Interface substitutions in an antibody Fv designed against a Microvirga DUF6894 protein

The site on the DUF6894 domain-containing protein from Microvirga posed a problem of mixed chemistry. Hydrophobic side chains from strands and helices lay beside a polar loop bearing aspartate, histidine and threonine, so a binder had to cover nonpolar surface while supplying hydrogen-bond partners close by. All structures and binding effects described here were computed rather than measured, and may be mistaken.

Target sequence: MRYYFHLVSDQTQFLDHTGLDIPDLATAKDEVQNTLAQLRRTMDDVEDWAGWRLEVVSSEGSLLCSVSLMATVH

Starting Fv: VH: EVQLVESGGGLVQPGGSLRLSCAASGFSVNIINMHWVRQAPGKGLEWVGALHLIGGTYYNSNLKSRFTISRDTSKNTVYLQMNSLRAEDTAVYYCAREHVIYNGKASEYWGQGTLVTVSS VL: DIQMTQSPSSLSASVGDRVTITCRASESVSDYLSWYQQKPGKAPKLLIYNADNLASGVPSRFSGSGSGTDFTLTISSLQPEDFATYYCKQYYDLPFTFGQGTKVEIK

The two are predicted to dock like this:
Amino acid sequence: MRYYFHLVSDQTQFLDHTGLDIPDLATAKDEVQNTLAQLRRTMDDVEDWAGWRLEVVSSEGSLLCSVSLMATVH
Amino acid sequence: EVQLVESGGGLVQPGGSLRLSCAASGFSVNIINMHWVRQAPGKGLEWVGALHLIGGTYYNSNLKSRFTISRDTSKNTVYLQMNSLRAEDTAVYYCAREHVIYNGKASEYWGQGTLVTVSS
Amino acid sequence: DIQMTQSPSSLSASVGDRVTITCRASESVSDYLSWYQQKPGKAPKLLIYNADNLASGVPSRFSGSGSGTDFTLTISSLQPEDFATYYCKQYYDLPFTFGQGTKVEIK
């Protein structure tokens, strides 16, 4: 299935118009976690990413999951 | 400030190979989809392929077996590896960042292009 | 592949004229259509996205309309700096495809 991966904040939207063919949502969620790990290691100013999230959207436009780039400490 | 700078173009013989570079500044290449687009002299624009922010690649079907898109995040650079080059691959090659909406307005950034000439 | 057909292929107009360029898709692309301006020796510049939304910094004399298969770029009052080639691009399905271009010449 084709999934779309948007990197978004309140002000800024990096909307994915290409999409990625992935077998199922569980695999798409695994790819999100791998991507977030890579982003956290390679981003030069992680604090500027507060309020940013990576959203997985179906080909019909439904929001399937949303994961914050910043870890919440409780 | 967002900038994209292509390099690596030049004259190459048919059957040869060339790697183009797209050096990015002002953003990280792994946060957004990156595209290659080419334009033959005096002709229109042709989409070459894309590197998805998740890491997947897509190619125009005519080019899939000969061209490979990759990135090196430590150098903030996207690459286009072109193999088995043909005369019809002669073009200016642009890299482009997929458009970004900021406060309801889109911006899209393209490099200046690099010329590849495939000639005997 | 979705084919994009522009018309006319070229036109000449005077400063102040209203210019209309059309783009037809071989199948529906919904509203996933962009318009680009390209001047000689330069990279394309985004004018319109999602068929009818002005990109950042684009003068209001440019407008887009249409959905599905038929799209229009309009320049309401042509200016000398609008001499360029204009392209539509669909981004509904891969591969993304451009129209053949429309060259606008200022008299």
């Amino acid at each position: 299935m084709r999934y779309y991966f948007h990197l978004v904040s309140d002000q800024t939207q990096f909307l994915d118009h290409t999409g990625l063919d992935i077998p199922d949502l569980a695999t798409a969620k695994d790819e999100v976690q791998n991507t977030l790990a890579q982003l956290r290691r390679t981003m030069d100013d992680v604090e500027d990413w507060a309020g940013w999230r990576l959203e997985v959207v179906s080909s019909e436009g439904s929001l399937l999951c949303s994961v914050s780039l910043m870890a919440t400490v409780h | 400030e967002v900038q994209l700078v292509e390099s690596g173009g030049g004259l190459v013989q048919p059957g040869g190979s060339l790697r183009l570079s797209c050096a990015a500044s002002g953003f990280s290449v792994n946060i957004i989809n990156m595209h290659w687009v080419r334009q033959a002299p005096g002709k229109g624009l042709e989409w070459v392929g894309a590197l998805h922010l998740i890491g997947g690649t897509y190619y125009n079907s005519n080019l899939k077996s000969r061209f490979t898109i990759s990135r090196d995040t430590s150098k903030n650079t996207v690459y286009l590896q072109m193999n088995s080059l043909r005369a019809e691959d002669t073009a200016v090659y642009y890299c482009a960042r997929e458009h970004v909406i900021y406060n309801g307005k889109a911006s899209e950034y393209w490099g200046q292009g690099t010329l590849v000439t495939v000639s005997s | 592949d979705i084919q994009m057909t522009q018309s006319p292929s070229s036109l000449s107009a005077s400063v102040g004229d209203r210019v209309t360029i059309t783009c037809r898709a071989s199948e529906s692309v919904s509203d996933y259509l962009s318009w680009y301006q390209q001047k000689p020796g330069k990279a394309p510049k985004l004018l319109i996205y999602n068929a009818d939304n002005l990109a950042s910094g684009v003068p209001s004399r440019f407008s887009g309309s249409g959905s599905g298969t038929d799209f229009t770029l309009t320049i309401s009052s042509l200016q000398p700096e609008d001499f360029a080639t204009y392209y539509c691009k669909q981004y509904y399905d891969l591969p993304f495809t451009f129209g053949q271009g429309t060259k606008v010449e200022i008299k």

Numbering runs sequentially along each chain rather than by an antibody scheme, and binder residues are marked heavy or light. In the starting model, heavy I31 in CDR-H1 lay against target L7, F14 and W49, and CDR-H2 covered target F5 and L20. Heavy N33, H52 and E98 hydrogen-bonded to the target loop from D16 to T18, while the CDR-H3 backbone paired with that of target Q11 and Q13. Each step was made on, and compared with, the best design so far, termed the current lead.

Step 1. Heavy G56W, in CDR-H2, scored about level with the starting design and was not kept. Glycine had only grazed target L20, whereas tryptophan spread over target L20, D21 and I22, and light F96 gained contact with target T18. Covering more of this surface was evidently not enough to improve predicted binding.

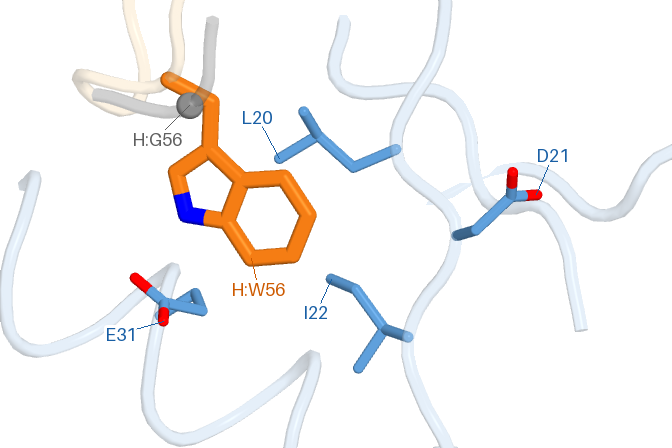
Heavy G56W near target L20, D21, I22 and E31, with the old side chain in gray, the new one in orange and target residues in blue. These views use one predicted model apiece and draw its polar contacts as dashes; the text counts only contacts that most of the models share.

Step 2. Heavy I101T, in CDR-H3, scored much like the current lead, which stayed in place. Both residues hydrogen-bonded to target Q13 backbone to backbone, and a few neighbouring contacts shifted. Because that bond uses no side-chain atoms, it was probably indifferent to the smaller, more polar threonine.

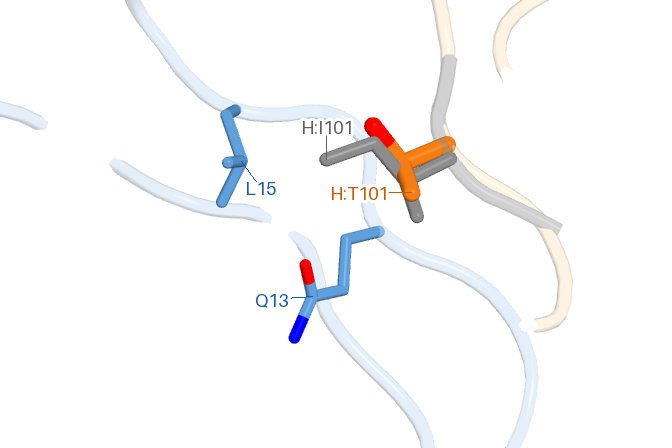
Heavy I101T beside target Q13 and L15.

Step 3. With heavy H52I in CDR-H2, the design scored on a par with the current lead and was set aside. Histidine had contacted target F5, D16, T18, G19 and L20 and hydrogen-bonded to D16. Isoleucine reached only T18 and L20, while heavy N33 lost its bond to target T18 and settled against D16. The contacts did not explain why these losses were tolerated.

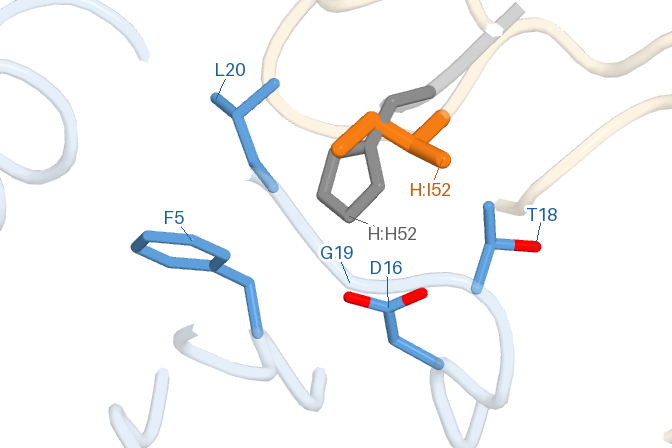
Heavy H52I among target F5, D16, T18, G19 and L20.

Step 4. Heavy N103Y, in CDR-H3, scored neither clearly above nor below the current lead and was dropped. Tyrosine preserved the main-chain hydrogen bond to target Q11 and also rested against that residue. However, heavy Y102 moved from target Q11 to T12, and heavy I31 left target W49, which may have offset the addition.

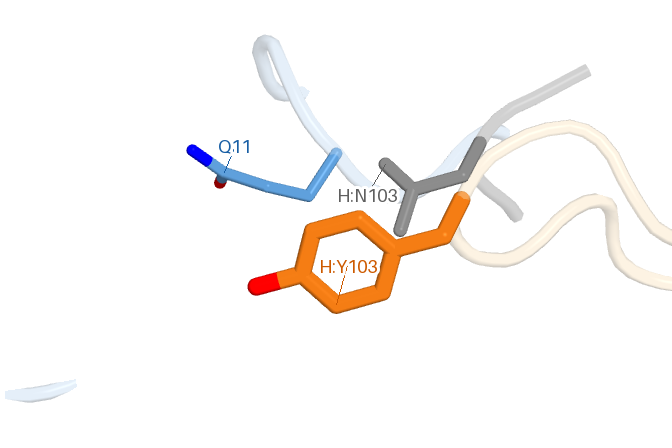
Heavy N103Y next to target Q11.

Step 5. Heavy E98Q/Y102V in CDR-H3, together with light L94F in CDR-L3, scored about the same as the current lead, and none was retained. Glutamine removed a negative charge near target D16, but exchanged the glutamate's hydrogen bonds to target H17 and T18 for one to the L15 backbone. Valine largely lost the tyrosine's contact with target Q11. Light F94 extended from target T18 to R2, which also formed a salt bridge with light D93. Gains and losses may have cancelled.

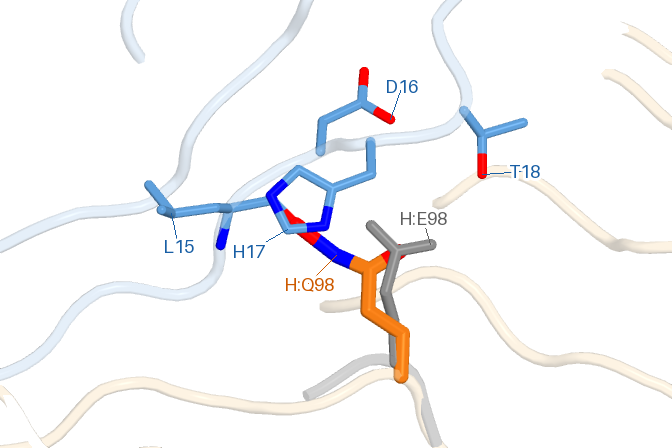
Heavy E98Q at the target loop of L15, D16, H17 and T18.

Step 6. The CDR-H1 substitution heavy N33D scored level with the current lead and was not adopted. Asparagine had hydrogen-bonded to target D16 and T18, whereas aspartate kept only the T18 bond and put a like charge beside D16. Heavy E98 meanwhile lost its proximity to target D16 and its bond to the H17 backbone, so one repulsion may have replaced another.

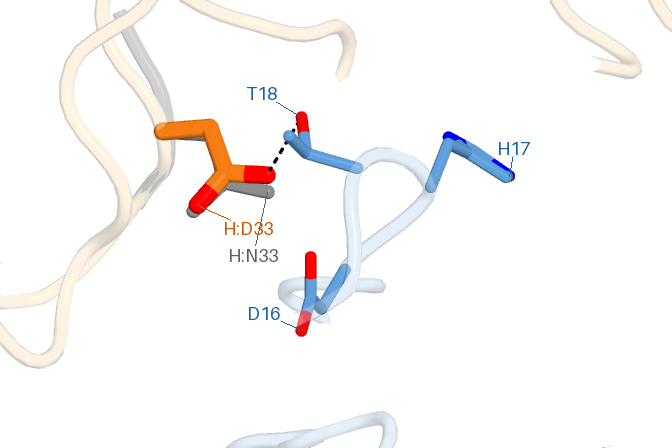
Heavy N33D facing target D16, H17 and T18.

Step 7. Heavy L53I, in CDR-H2, scored comparably to the current lead and went no further. Leucine had skimmed target F5, T35 and L54, and isoleucine made similarly faint contact with target F5 and L7. Neither isomer engaged this largely hydrophobic patch closely, which probably made their branching unimportant.

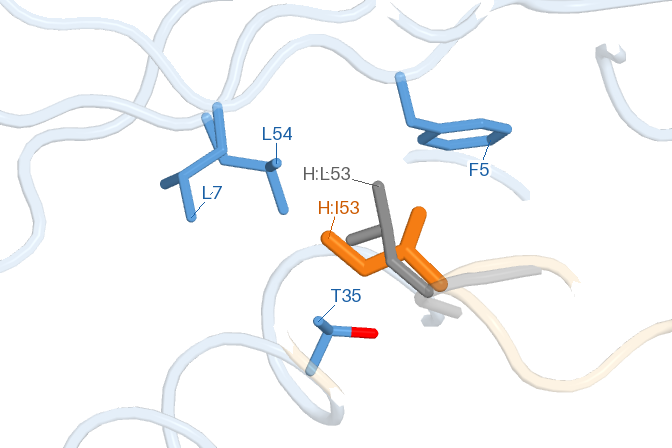
Heavy L53I near target F5, L7, T35 and L54.

Step 8. Heavy Y102F, in CDR-H3, scored above the current lead and replaced it. The ring lay against target Q11 both before and after, with no contact gained or lost elsewhere. Removing the hydroxyl made the side chain less polar, but the contacts offered no clear reason for the improvement.

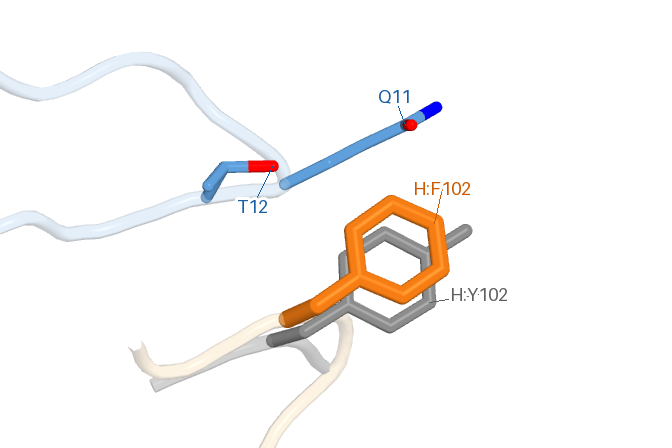
Heavy Y102F beside target Q11 and T12.

Step 9. At the same position, heavy F102M scored below the current lead, so phenylalanine stayed. Where the ring had rested on target Q11, methionine only brushed Q11 and T12. The flexible side chain appeared to give up a steady contact with this stretch of the target without establishing another.

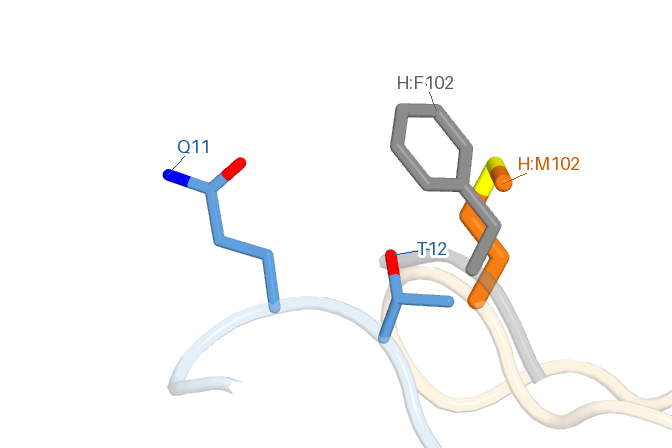
Heavy F102M beside target Q11 and T12.

Step 10. Shortening a CDR-H3 side chain through heavy E98D gave a design that scored about even with the current lead and was not kept. Glutamate had hydrogen-bonded to target T18 and the H17 backbone, while aspartate scarcely reached target L15 and H17. Relief of the repulsion from target D16, or a new contact between heavy I31 and target L39, may have compensated for the lost bonds.

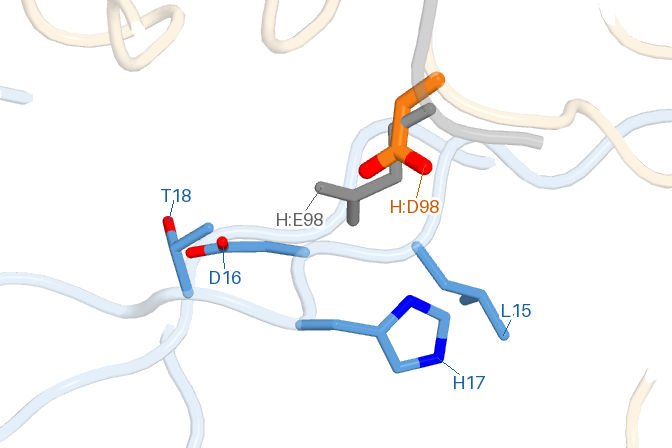
Heavy E98D near target L15, D16, H17 and T18.

Step 11. Heavy L53Y, in CDR-H2, scored far above the current lead and was carried forward alongside heavy Y102F. Leucine had made only marginal contact with target F5 and L54. Tyrosine lay against F5 and hydrogen-bonded to its backbone. Elsewhere, heavy I101 gained packing against target Q13, and heavy I54 lost contact with target E31. The large gain plausibly arose because tyrosine offered both a ring for nonpolar surface and a hydroxyl for the strand backbone, a combination that leucine and isoleucine lacked.

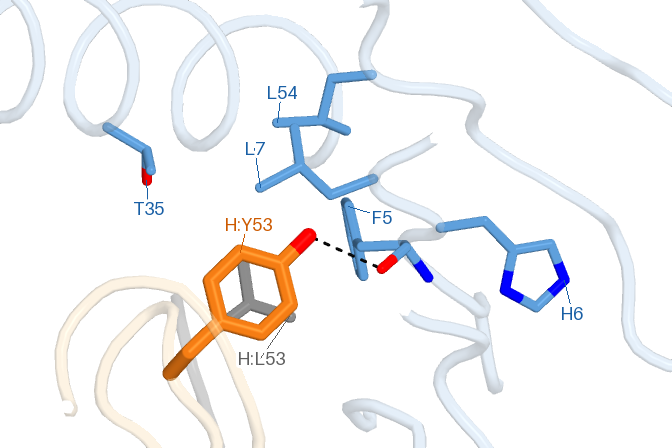
Heavy L53Y among target F5, H6, L7, T35 and L54.

Step 12. Heavy F102E, in CDR-H3, scored close to the current lead and was not taken up. The ring's contact with target Q11 gave way to glutamate contact with target T12. An aromatic residue was thus not essential in this background. Steady contact with either target residue, which methionine had lacked, may have sufficed.

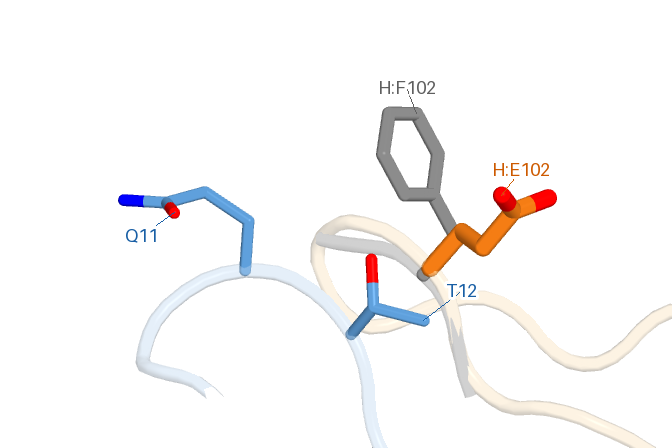
Heavy F102E beside target Q11 and T12.

Step 13. Heavy I54L in CDR-H2, combined with light Y32D/F96W in CDR-L1 and CDR-L3, scored level with the current lead, which was retained. Leucine covered target F5, L20 and T35 as isoleucine had. Light D32 lost the tyrosine's contact with target H17, but light W96 engaged H17 more closely than phenylalanine had. Heavy N30, H35 and H99 gained hydrogen bonds to target Q38, T18 and H17, respectively, while heavy H52 left target F5. This redistribution brought no net predicted benefit.

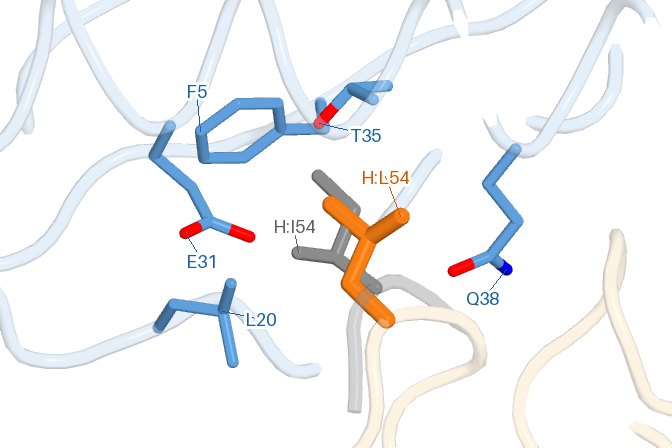
Heavy I54L near target F5, L20, E31, T35 and Q38.

Step 14. Heavy Y58G, in CDR-H2, scored far below the current lead and was rejected. Tyrosine had lain across target T18 and L20 and hydrogen-bonded to the D21 backbone, and glycine preserved none of this. CDR-H3 also lost contacts with target Q11 and Q13, including the main-chain bond from heavy N103. New hydrogen bonds from heavy H35 and H99 did not compensate. The tyrosine probably served as an anchor that also helped position the rest of the interface.

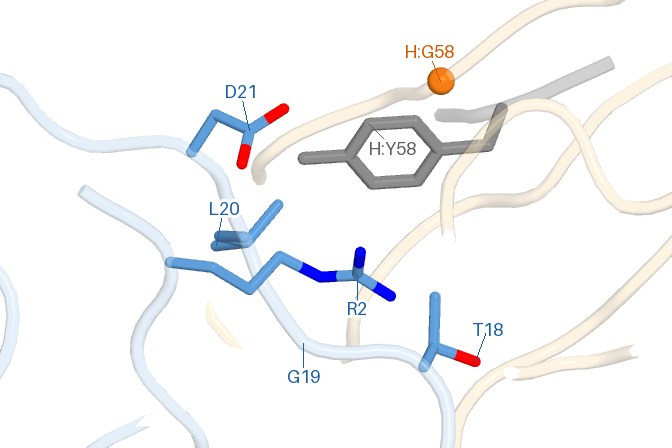
Heavy Y58G near target R2, T18, G19, L20 and D21.

Step 15. The triple CDR-H2 substitution heavy H52Y/I54M/Y58L scored far below the current lead and was discarded. Heavy Y52 kept the histidine's bond to target D16 but lost target F5, and heavy M54 traded target L20 for E31. Heavy L58 retained target T18 while losing L20 and the D21 backbone bond. Heavy I32 and Y53 also ceased to lie against target F14 and F5, respectively. Loss of heavy Y58 was a likely contributor given step 14, although the three effects could not be separated.

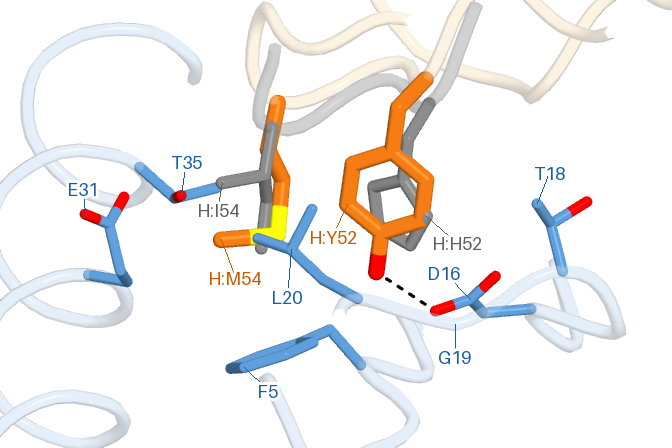
Heavy H52Y/I54M among target F5, D16, T18, G19, L20, E31 and T35.

Step 16. Heavy I54V/G56D/N103L, spanning CDR-H2 and CDR-H3, scored above the current lead, and all three substitutions were kept. Valine held target L20 and T35 but gave up F5, while aspartate made firm contact with target L20 where glycine had hardly reached. Leucine kept the main-chain bond to target Q11 and added packing there. The backbones of heavy N30 and Y53 gained hydrogen bonds to target Q38, and heavy H35 bonded to target T18, although heavy H52 and I101 lost packing against target F5 and Q13, respectively. The added contacts may have outweighed the losses, but no single substitution could be credited.

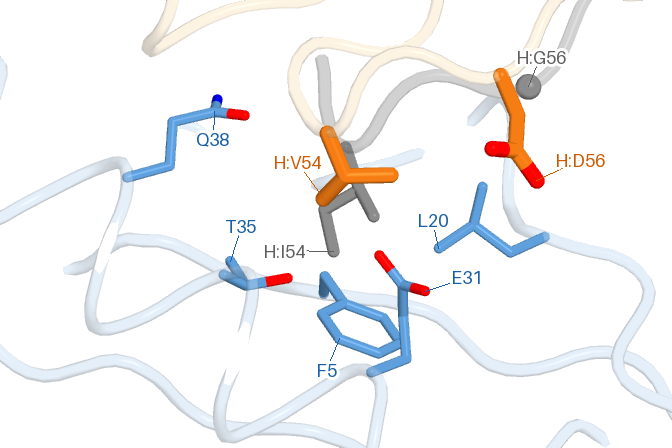
Heavy I54V/G56D near target F5, L20, E31, T35 and Q38.

The best design overall carried heavy L53Y/I54V/G56D/Y102F/N103L with an unchanged light chain. It scored far above the starting design, and its interface was predicted with confidence.

Final Fv: VH: EVQLVESGGGLVQPGGSLRLSCAASGFSVNIINMHWVRQAPGKGLEWVGALHYVGDTYYNSNLKSRFTISRDTSKNTVYLQMNSLRAEDTAVYYCAREHVIFLGKASEYWGQGTLVTVSS VL: DIQMTQSPSSLSASVGDRVTITCRASESVSDYLSWYQQKPGKAPKLLIYNADNLASGVPSRFSGSGSGTDFTLTISSLQPEDFATYYCKQYYDLPFTFGQGTKVEIK

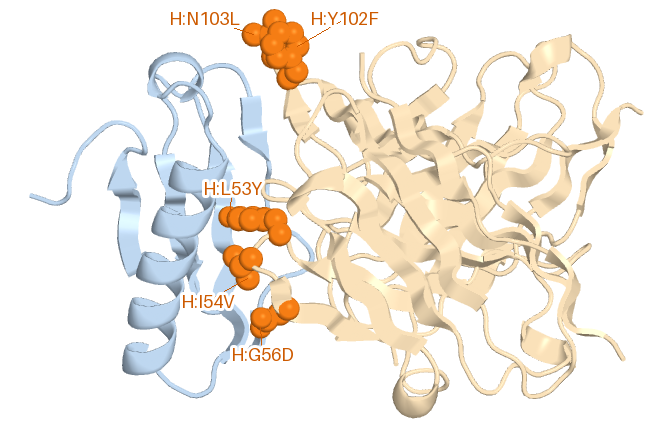
The whole final complex, with the target in pale blue, the binder in pale orange and side chains that differ from the start as orange spheres.

For this target, the predictions favored an interface carried by two CDR-H2 tyrosines, each combining packing with a hydrogen bond to the target backbone. Heavy Y53 bonded to target F5 and covered F5, T35 and L39, while heavy Y58 bonded to target D21 and covered T18 and L20. Around them, the nonpolar heavy I31, I32 and V100 covered target F14, though they were never varied. Heavy N33, H35, H52 and E98 supplied polar partners to the target loop, and the aromatic light Y32, Y91 and F96 flanked target H17. Single substitutions at heavy 33, 52 and 98 were tolerated without benefit.

In CDR-H3, backbone pairing at heavy 101 and 103 accepted different side chains. At heavy 102, the predictions preferred phenylalanine to tyrosine or methionine, with glutamate comparable to phenylalanine. A compact valine at heavy 54, aspartate at heavy 56 and leucine at heavy 103 were favored as a set, whereas tryptophan at heavy 56 added contact without gain. The predictions argued most strongly against leaving leucine or isoleucine at heavy 53 and against removing the tyrosine at heavy 58.